# Side-chain replacements in a nanobody directed at altronate hydrolase

The target, altronate hydrolase from Vibrio: MASVILLKEDDNVLIACRELRPKEVVAMEGSEQAIEVKQPTPVGFKVARMALKKGTLIIKYGVPIGQCSADVEAGELIHTHNLRSQYIPSHQRGGHVHE

The starting nanobody, numbered sequentially along its chain: QGQLVESGGGLVQPGGSLRLSCADAGDTFSGNSMAWYRQAPGKERELVARINLDGKPRYADFVKGRFTISRDNAKSTLYLQMNSLKPEDTAMYYCARVDGSSPELNYWGQGTRVTVSA

Predicted starting complex, target first:
Amino acid sequence: MASVILLKEDDNVLIACRELRPKEVVAMEGSEQAIEVKQPTPVGFKVARMALKKGTLIIKYGVPIGQCSADVEAGELIHTHNLRSQYIPSHQRGGHVHE
Amino acid sequence: QGQLVESGGGLVQPGGSLRLSCADAGDTFSGNSMAWYRQAPGKERELVARINLDGKPRYADFVKGRFTISRDNAKSTLYLQMNSLKPEDTAMYYCARVDGSSPELNYWGQGTRVTVSA
């Protein structure tokens, strides 16, 4: 069992499967890339999958849930201190697309 | 969140090549999967290629090895190398930032026109 899980392929966050400690190195199931945890992270909480710039939409389980309100590092806890309410600019969004 | 700006379209003969570019002026590029879509007159917009956060590409069946998607996160730029172009490839080509698992959530560029004709 991995210590973190990627819920959907396009998510830019991982979910803690157990309590994580700072400086702990974890990897997603099936990934060679390891991530250093930056803060104490309770089970079920989000950590950044990679470095994310302020303003980046946070994608969890395939859905945008908000924007980074600050730059974050890989492995950094993402919660209310660095994630603000969902703001999705409506410019050129929506519409039906045939894939 | 920045604007996506495509370039590199144009008129080309069958069998020719074009390289499309998509620049993200907003510096949010590295945190998202990216894609190219196209829309021919009278048709729905369709996926051409996508590249995930881990750099793994996926292609629509009609591409058949002719196109290559790539990204340069340092330059916040997405590319589509199109070779062996056919008249059927004539379309408006759109860069998309993938903001979720559904295409309705994509953030779209303005598009660049590709015309393949003798």

All structures and binding outcomes here are computed predictions, and none has been measured.

## S30I, V98N and S101H

In the nanobody, Ser30 of the CDR1 loop grazes target Met50 and Ala51. In CDR3, Val98 rests against target Asp10, and Ser101 shares a backbone hydrogen bond with target Gly62.

With all three replaced, predicted binding shows a large loss relative to the parent sequence, here the starting nanobody. No reliable binding geometry emerges, and no single replacement can be blamed.

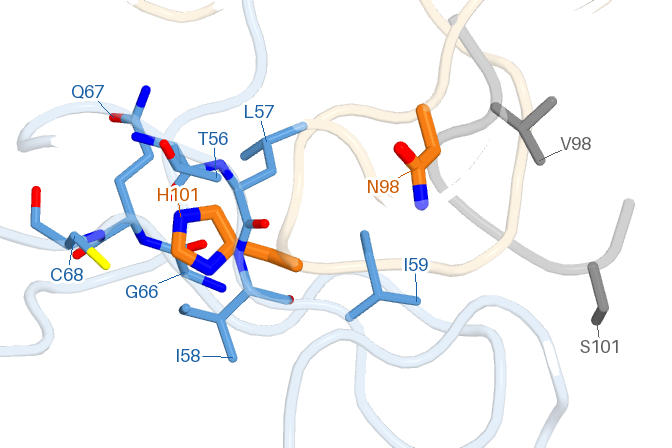
S101H and V98N are overlaid on the parent's pose near target Leu57 and Ile59, with old side chains gray, new ones orange and target residues blue. Only one of the repeated predictions is pictured each time, with dashes for its possible hydrogen bonds; the discussion ignores those that don't recur across predictions.

## D99W

Asp99 in CDR3 lies against target Leu57 and forms a salt bridge with target Arg93.

In simulations of the complex, the tryptophan mutant is predicted to bind less favorably than the parent sequence. Its placement is uncertain, but the indole may be too bulky for this position.

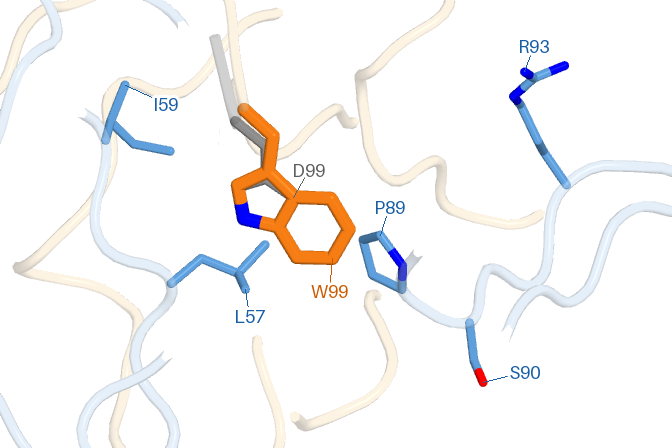
D99W is shown with target Leu57, Pro89 and Arg93.

## V98R

Arginine replaces nanobody Val98, which touches target Asp10.

The mutant's predicted grip loosens greatly, and its position is unresolved. A positive charge seems a natural partner for aspartate, but the site probably suits a compact, nonpolar side chain better.

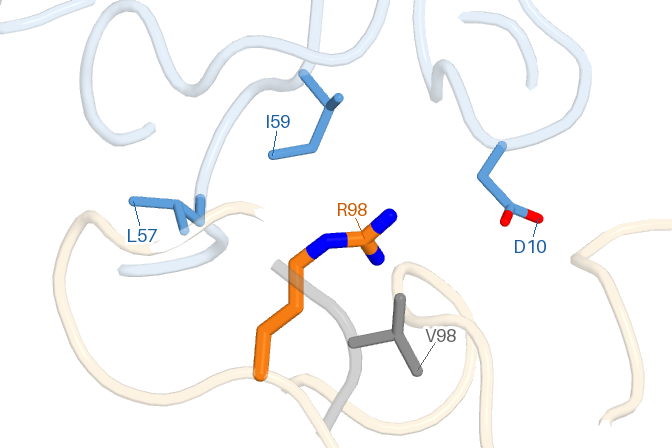
V98R is shown with target Asp10, Leu57 and Ile59.

## N32D

Asn32 in CDR1 makes only glancing contact with target Thr56 and Ile59.

Next to the parent sequence, the aspartate mutant is predicted to bind far worse, with no dependable orientation. Since the shape hardly changes, the likely cost is stripping water from a charge beside an uncharged, partly hydrophobic strand.

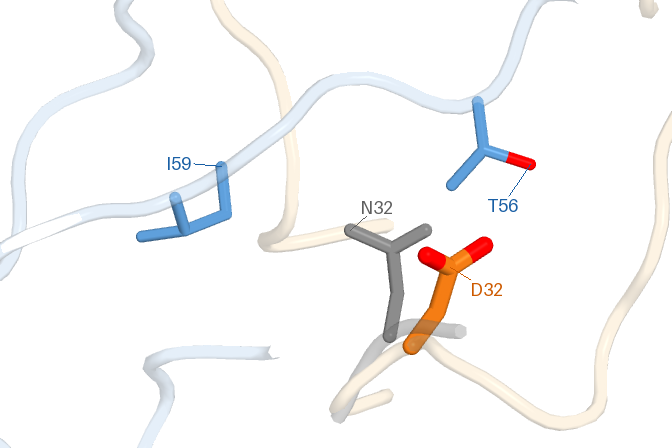
N32D is overlaid on the parent's pose near target Thr56 and Ile59.

## G31F, S33Y and E104L

In CDR1, the Gly31 backbone hydrogen-bonds to target Asn12, and Ser33 to target Asp10. Glu104 in CDR3 brushes target Arg93 and Gly94.

The computed result is a large loss of binding relative to the parent sequence. The complex is poorly defined; the new aromatic rings may crowd the hydrogen-bonding sites, though the replacements cannot be judged separately.

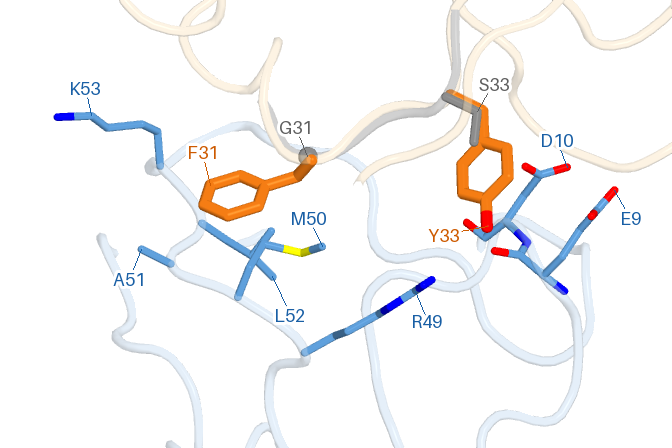
G31F and S33Y are overlaid on the parent's pose near target Asp10, Met50 and Ala51.

## L53H

Leu53 in CDR2 nestles against target Asn12, Arg49 and Met50.

In simulations, the histidine mutant is predicted to bind far less favorably than the parent sequence and finds no clear seat. A flat, polar ring probably matches methionine and the aliphatic stem of arginine less well than leucine does.

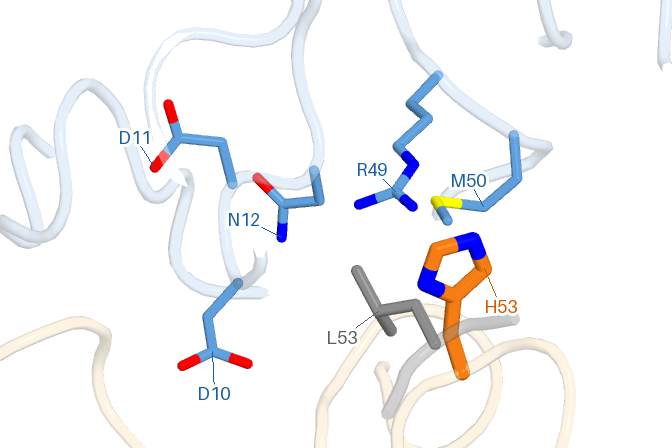
L53H is overlaid on the parent's pose near target Asn12, Arg49 and Met50.

## T28I, G31N and D54V

Nanobody Thr28 leans on target Thr56, the Gly31 backbone bonds to target Asn12, and Asp54 just reaches target Arg49.

The modelled grip loosens sharply. With no trustworthy geometry, the contacts cannot show which replacement is responsible.

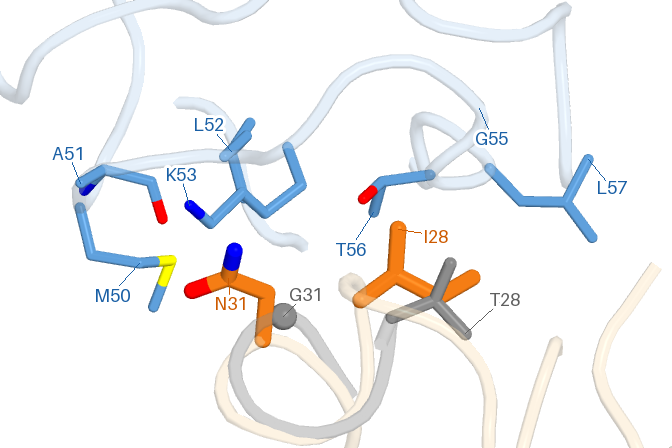
G31N and T28I are overlaid on the parent's pose near target Ala51, Lys53 and Thr56.

## R50N

Arg50 in CDR2 forms salt bridges with target Glu9 and Asp10.

Compared with the parent sequence, the asparagine mutant is expected to bind far worse. It cannot be placed reliably, presumably because a short, neutral amide has neither the reach nor the charge to hold this acidic loop.

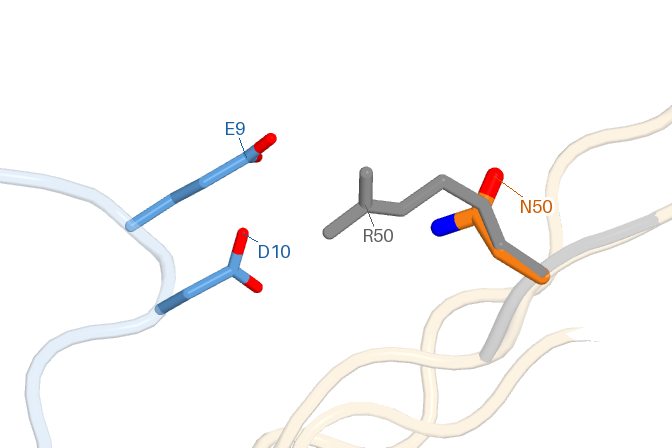
R50N is overlaid on the parent's pose near target Glu9 and Asp10.

## N52K and G100S

Nanobody Asn52 has no lasting contact with the target, while Gly100 skims target Asp10, Ile59 and Gly62.

Predicted binding shows a large loss against the parent sequence, and the geometry is unsettled. Either the added charge or a side chain in place of glycine could be the cause.

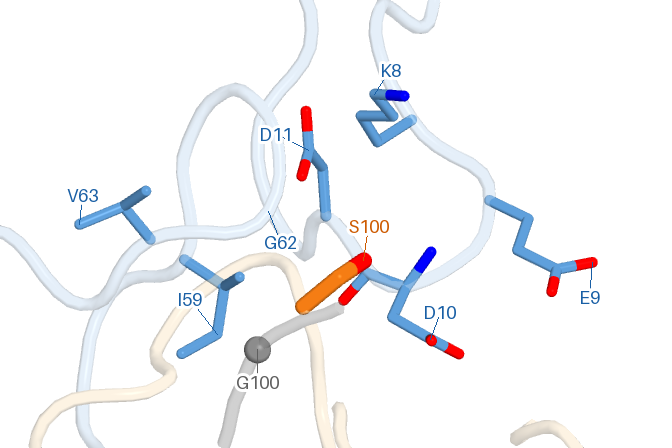
G100S is overlaid on the parent's pose near target Asp10, Ile59 and Gly62.

## G100R

Only nanobody Gly100 changes, giving its place beside target Asp10, Ile59 and Gly62 to arginine.

The modelled mutant binds far less favorably than the parent sequence, with no well-defined arrangement. CDR3 may need glycine's small size or backbone freedom to approach the target.

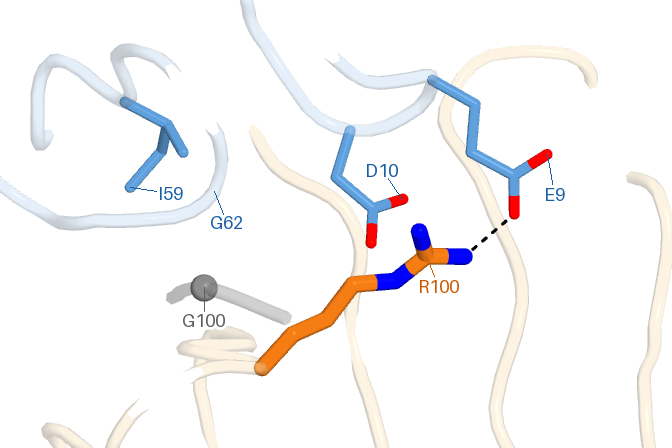
G100R is shown with target Asp10, Ile59 and Gly62.

## D27E, R50K and P103L

Nanobody Asp27 grazes target Lys53, Arg50 pairs with target Glu9 and Asp10, and Pro103 rests on target Val97 and Glu99.

The predicted grip neither tightens nor loosens appreciably, and the parent sequence stays. Lys50 keeps both salt bridges, Glu27 still grazes Lys53, and Leu103 has no persistent partner.

The nanobody shifts: its Asn32 bonds to the target Leu57 backbone and Ser33 presses against Asp10, while Asp99 leaves Leu57 and Ser101 loses Gly62. Set beside R50N, this suggests that position 50 needs a long, positive side chain.

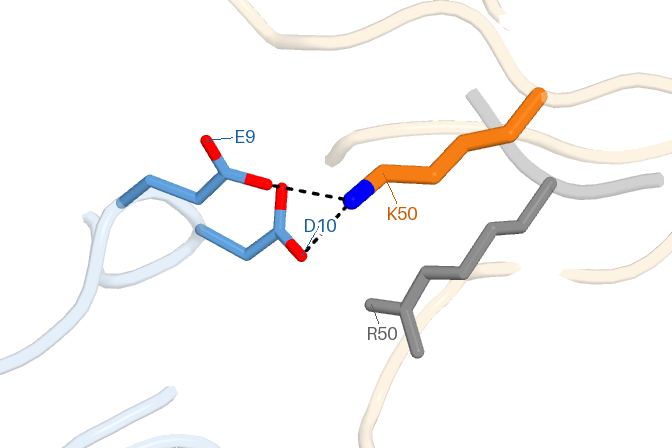
R50K is shown with target Glu9 and Asp10.

## D99N

Nanobody Asp99, which touches target Leu57 and pairs with target Arg93, becomes its neutral amide counterpart.

Next to the parent sequence, this mutant is predicted to bind better, and D99N is carried forward. Asn99 keeps the Leu57 contact without the salt bridge. The nanobody shifts, bringing its Gln1 against Leu57 and its Ser33 against target Asp10. A small neutral group probably suits the leucine surface better than a carboxylate, whose ion pair may not repay its desolvation.

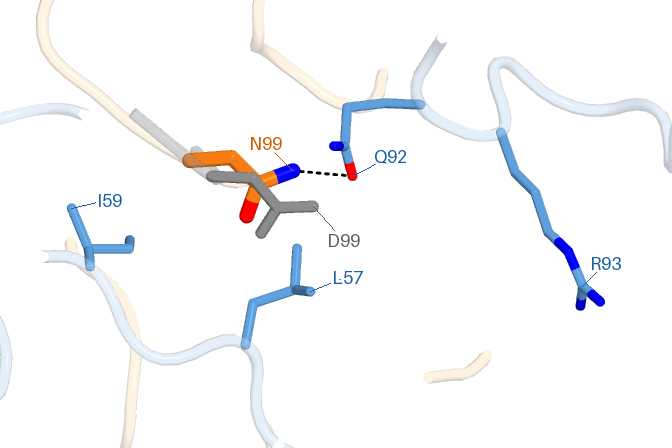
D99N is shown with target Leu57, Ile59 and Arg93.

## S33D and G100L

Nanobody Ser33 both touches and hydrogen-bonds to target Asp10, and Gly100 lightly meets target Asp10, Ile59 and Gly62.

The computed result is a large loss of binding relative to the new parent sequence, with no credible placement. Repulsion between aspartates and crowding at position 100 are both plausible.

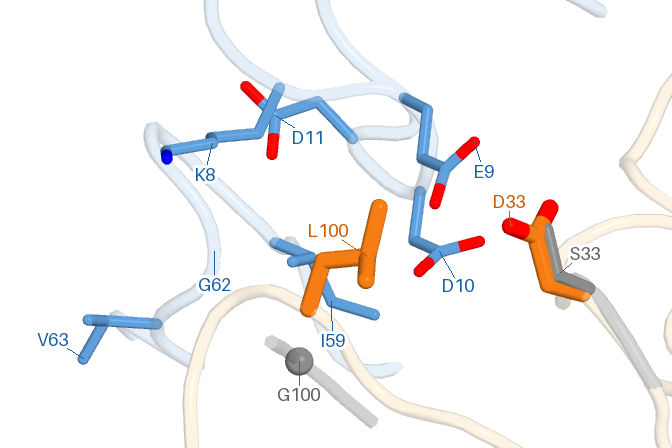
G100L and S33D are overlaid on the parent's pose near target Asp10, Ile59 and Gly62.

## S33K, N99W and G100Q

Nanobody Ser33 and Gly100, both beside target Asp10, change together with Asn99, which contacts target Leu57.

In simulations, the mutant is predicted to bind far less favorably than the parent sequence, and its orientation is uncertain. Every replacement adds bulk, which may outweigh any attraction between lysine and Asp10.

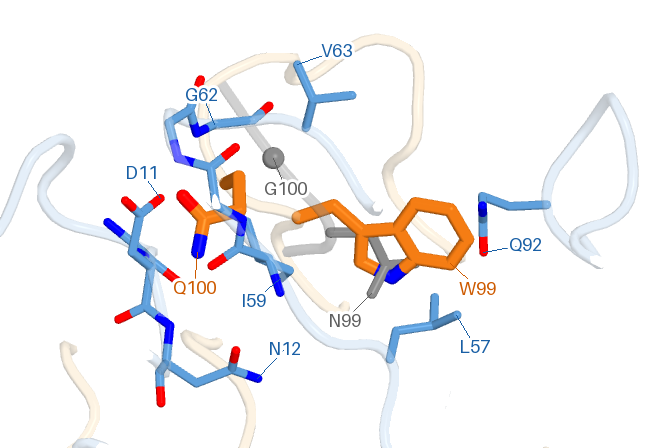
N99W and G100Q are overlaid on the parent's pose near target Asp10, Leu57 and Ile59.

## G31N and N52S

Nanobody Gly31 offers only its backbone hydrogen bond to target Asn12, and Asn52 has no stable contact.

The predicted grip tightens, and both replacements join D99N in the parent sequence. Asn31 keeps the backbone bond, adds hydrogen bonds to target Thr56 and the backbones of Ala51 and Lys53, and lies against Leu52 and Thr56. Nanobody Ser52 remains unengaged, and Gln1 leaves target Leu57.

An amide both donates and accepts hydrogen bonds, which suits an exposed loop backbone. G31N cannot take sole credit, however: it is not isolated here, and the mutant combining it with T28I and D54V fares badly.

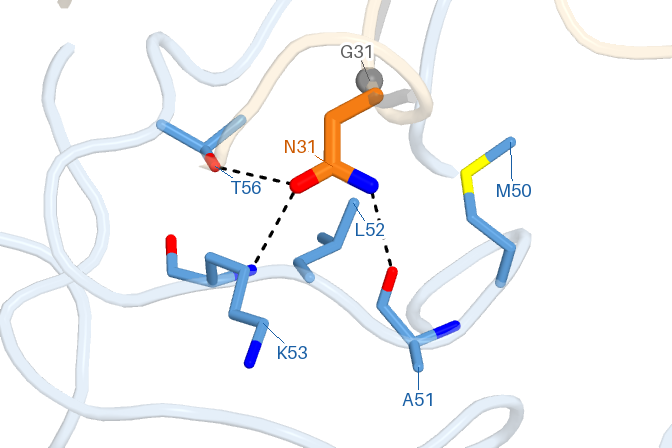
G31N is shown with target Ala51, Leu52, Lys53 and Thr56.

## D27Y, N99M and S101Y

Nanobody Asp27 brushes target Lys53, Asn99 touches target Leu57, and Ser101 bonds backbone to backbone with target Gly62.

Beside the parent sequence, the mutant is expected to bind far worse. No dependable structure explains the loss, though larger side chains flanking Gly100 may disturb CDR3.

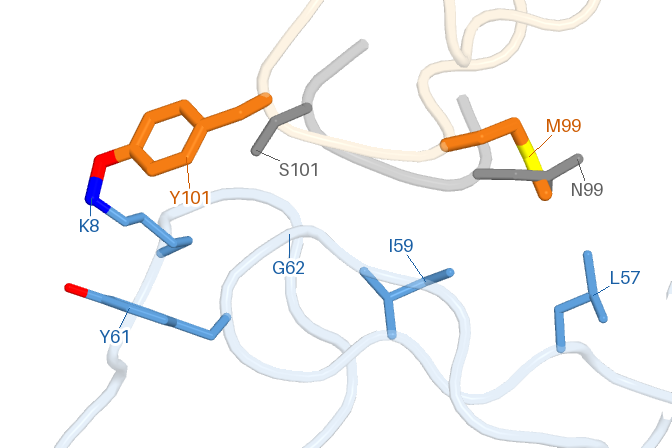
N99M and S101Y are shown with target Leu57, Tyr61 and Gly62.

## N31G, N32H and M34F

In CDR1, Asn31 holds its hydrogen-bond network with target Asn12, Ala51, Lys53 and Thr56. Asn32 only skims target Ile59, and Met34 has no sustained contact.

Predicted binding shows a gain over the parent sequence, and all three replacements are kept. Gly31 retains only the bond to Asn12, but His32 now lies against target Thr56, Leu57 and Ile59. Phe34 stays out of steady contact.

Covering this strand with a ring plausibly outweighs the lost hydrogen bonds. Glycine and phenylalanine may also help shape the loop, so the credit cannot be divided.

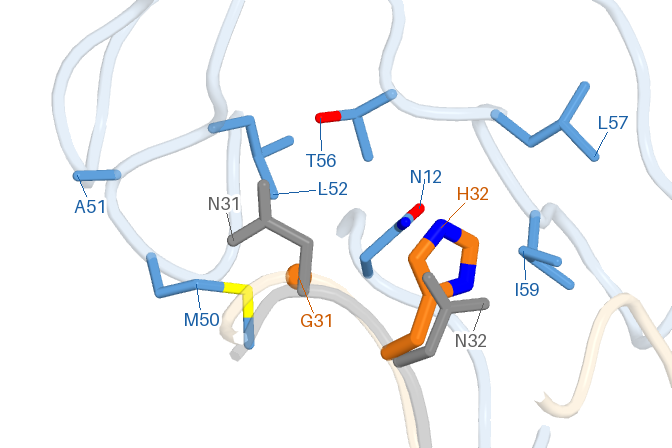
N31G and N32H are shown with target Asn12, Thr56, Leu57 and Ile59.

## R58Y, V98R and N99F

Nanobody Arg58 forms a salt bridge with target Glu9, Val98 touches target Asp10, and Asn99 touches target Leu57.

In the modelled complex, the mutant binds far less favorably than the parent sequence. Yet Tyr58 touches and hydrogen-bonds to Glu9, Arg98 pairs with Asp10, and Phe99 meets target Leu57 and Pro89. Nanobody Gln1 and Arg45 also gain contacts, with target Gly55 and Val97 respectively.

These gains do not explain the result. The lost ion pair at position 58 may matter, and arginine at 98 and bulk at 99 are each unfavorable in earlier single mutants.

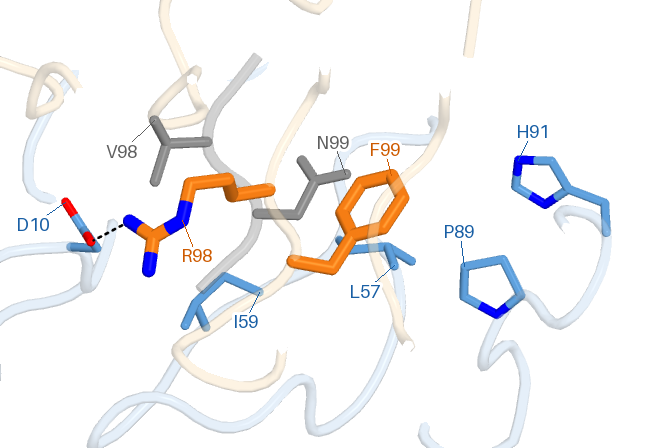
N99F and V98R are shown with target Asp10, Leu57 and Pro89.

## G100S

Nanobody Gly100, in faint contact with target Asp10, Ile59 and Gly62, becomes serine.

The modelled grip loosens greatly. Ser100 touches target Lys8 and hydrogen-bonds to Asp10, but its CDR3 neighbors let go: Asn99 loses target Leu57, Ser101 loses Gly62, and Leu105 loses Pro64. Even a small side chain here appears to displace the loop.

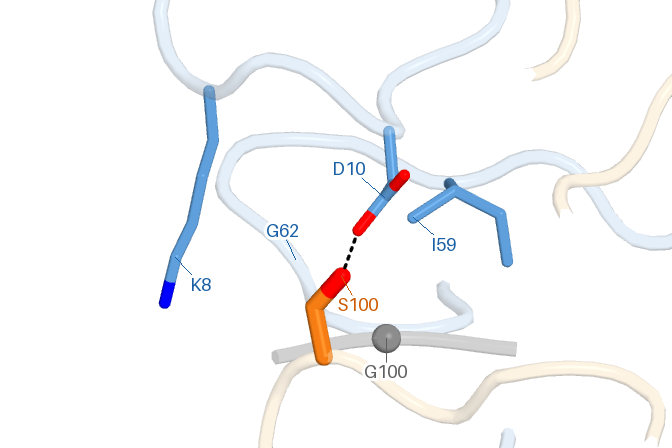
G100S is shown with target Lys8, Asp10, Ile59 and Gly62.

## The design with N32H, M34F, N52S and D99N

The best design overall: QGQLVESGGGLVQPGGSLRLSCADAGDTFSGHSFAWYRQAPGKERELVARISLDGKPRYADFVKGRFTISRDNAKSTLYLQMNSLKPEDTAMYYCARVNGSSPELNYWGQGTRVTVSA

It carries these four replacements, with position 31 back at glycine. It is predicted to bind far better than the starting nanobody, through a confidently modelled interface.

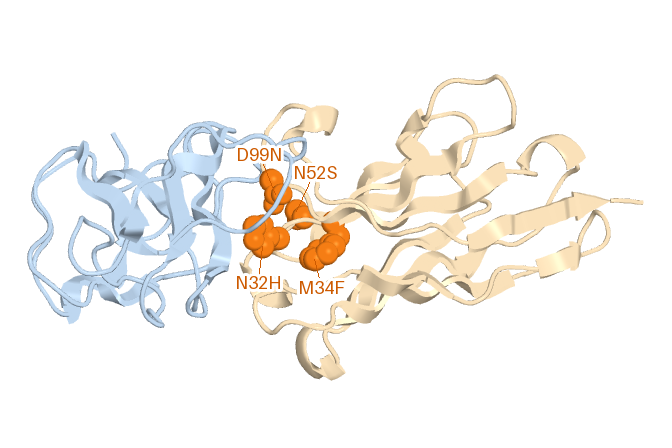
The whole final complex is shown with the target pale blue, the nanobody pale orange and the side chains that differ from the start as orange spheres.

## What the target wants from a binder

At the target's acidic loop, Glu9 and Asp10, the predictions favor long, positive side chains. Nanobody Arg50 and Arg58 supply them, and lysine appears acceptable at 50. Close to Asp10 they favor small residues: Ser33 for a hydrogen bond, Val98 for compact packing and glycine at 100, which seems to preserve the backbone bond from Ser101 to target Gly62 and the contact of Leu105 with target Pro64.

Along the target strand bearing Thr56, Leu57 and Ile59, the favored nanobody partners are largely uncharged: Thr28, the His32 ring and the small amide of Asn99. Nearby, aliphatic Leu53 covers target Asn12, Arg49 and Met50, supported by the Gly31 backbone bond to Asn12 and a salt bridge from nanobody Asp54 to Arg49.

The predictions disfavor negative charge at nanobody positions 32 and 99, bulk at 99, arginine at 98, histidine at 53, a short neutral residue at 50 and every side chain tried at 100. Added hydrogen bonds and salt bridges are no guarantee of better predicted binding, since the fit of the whole loop appears to count for more.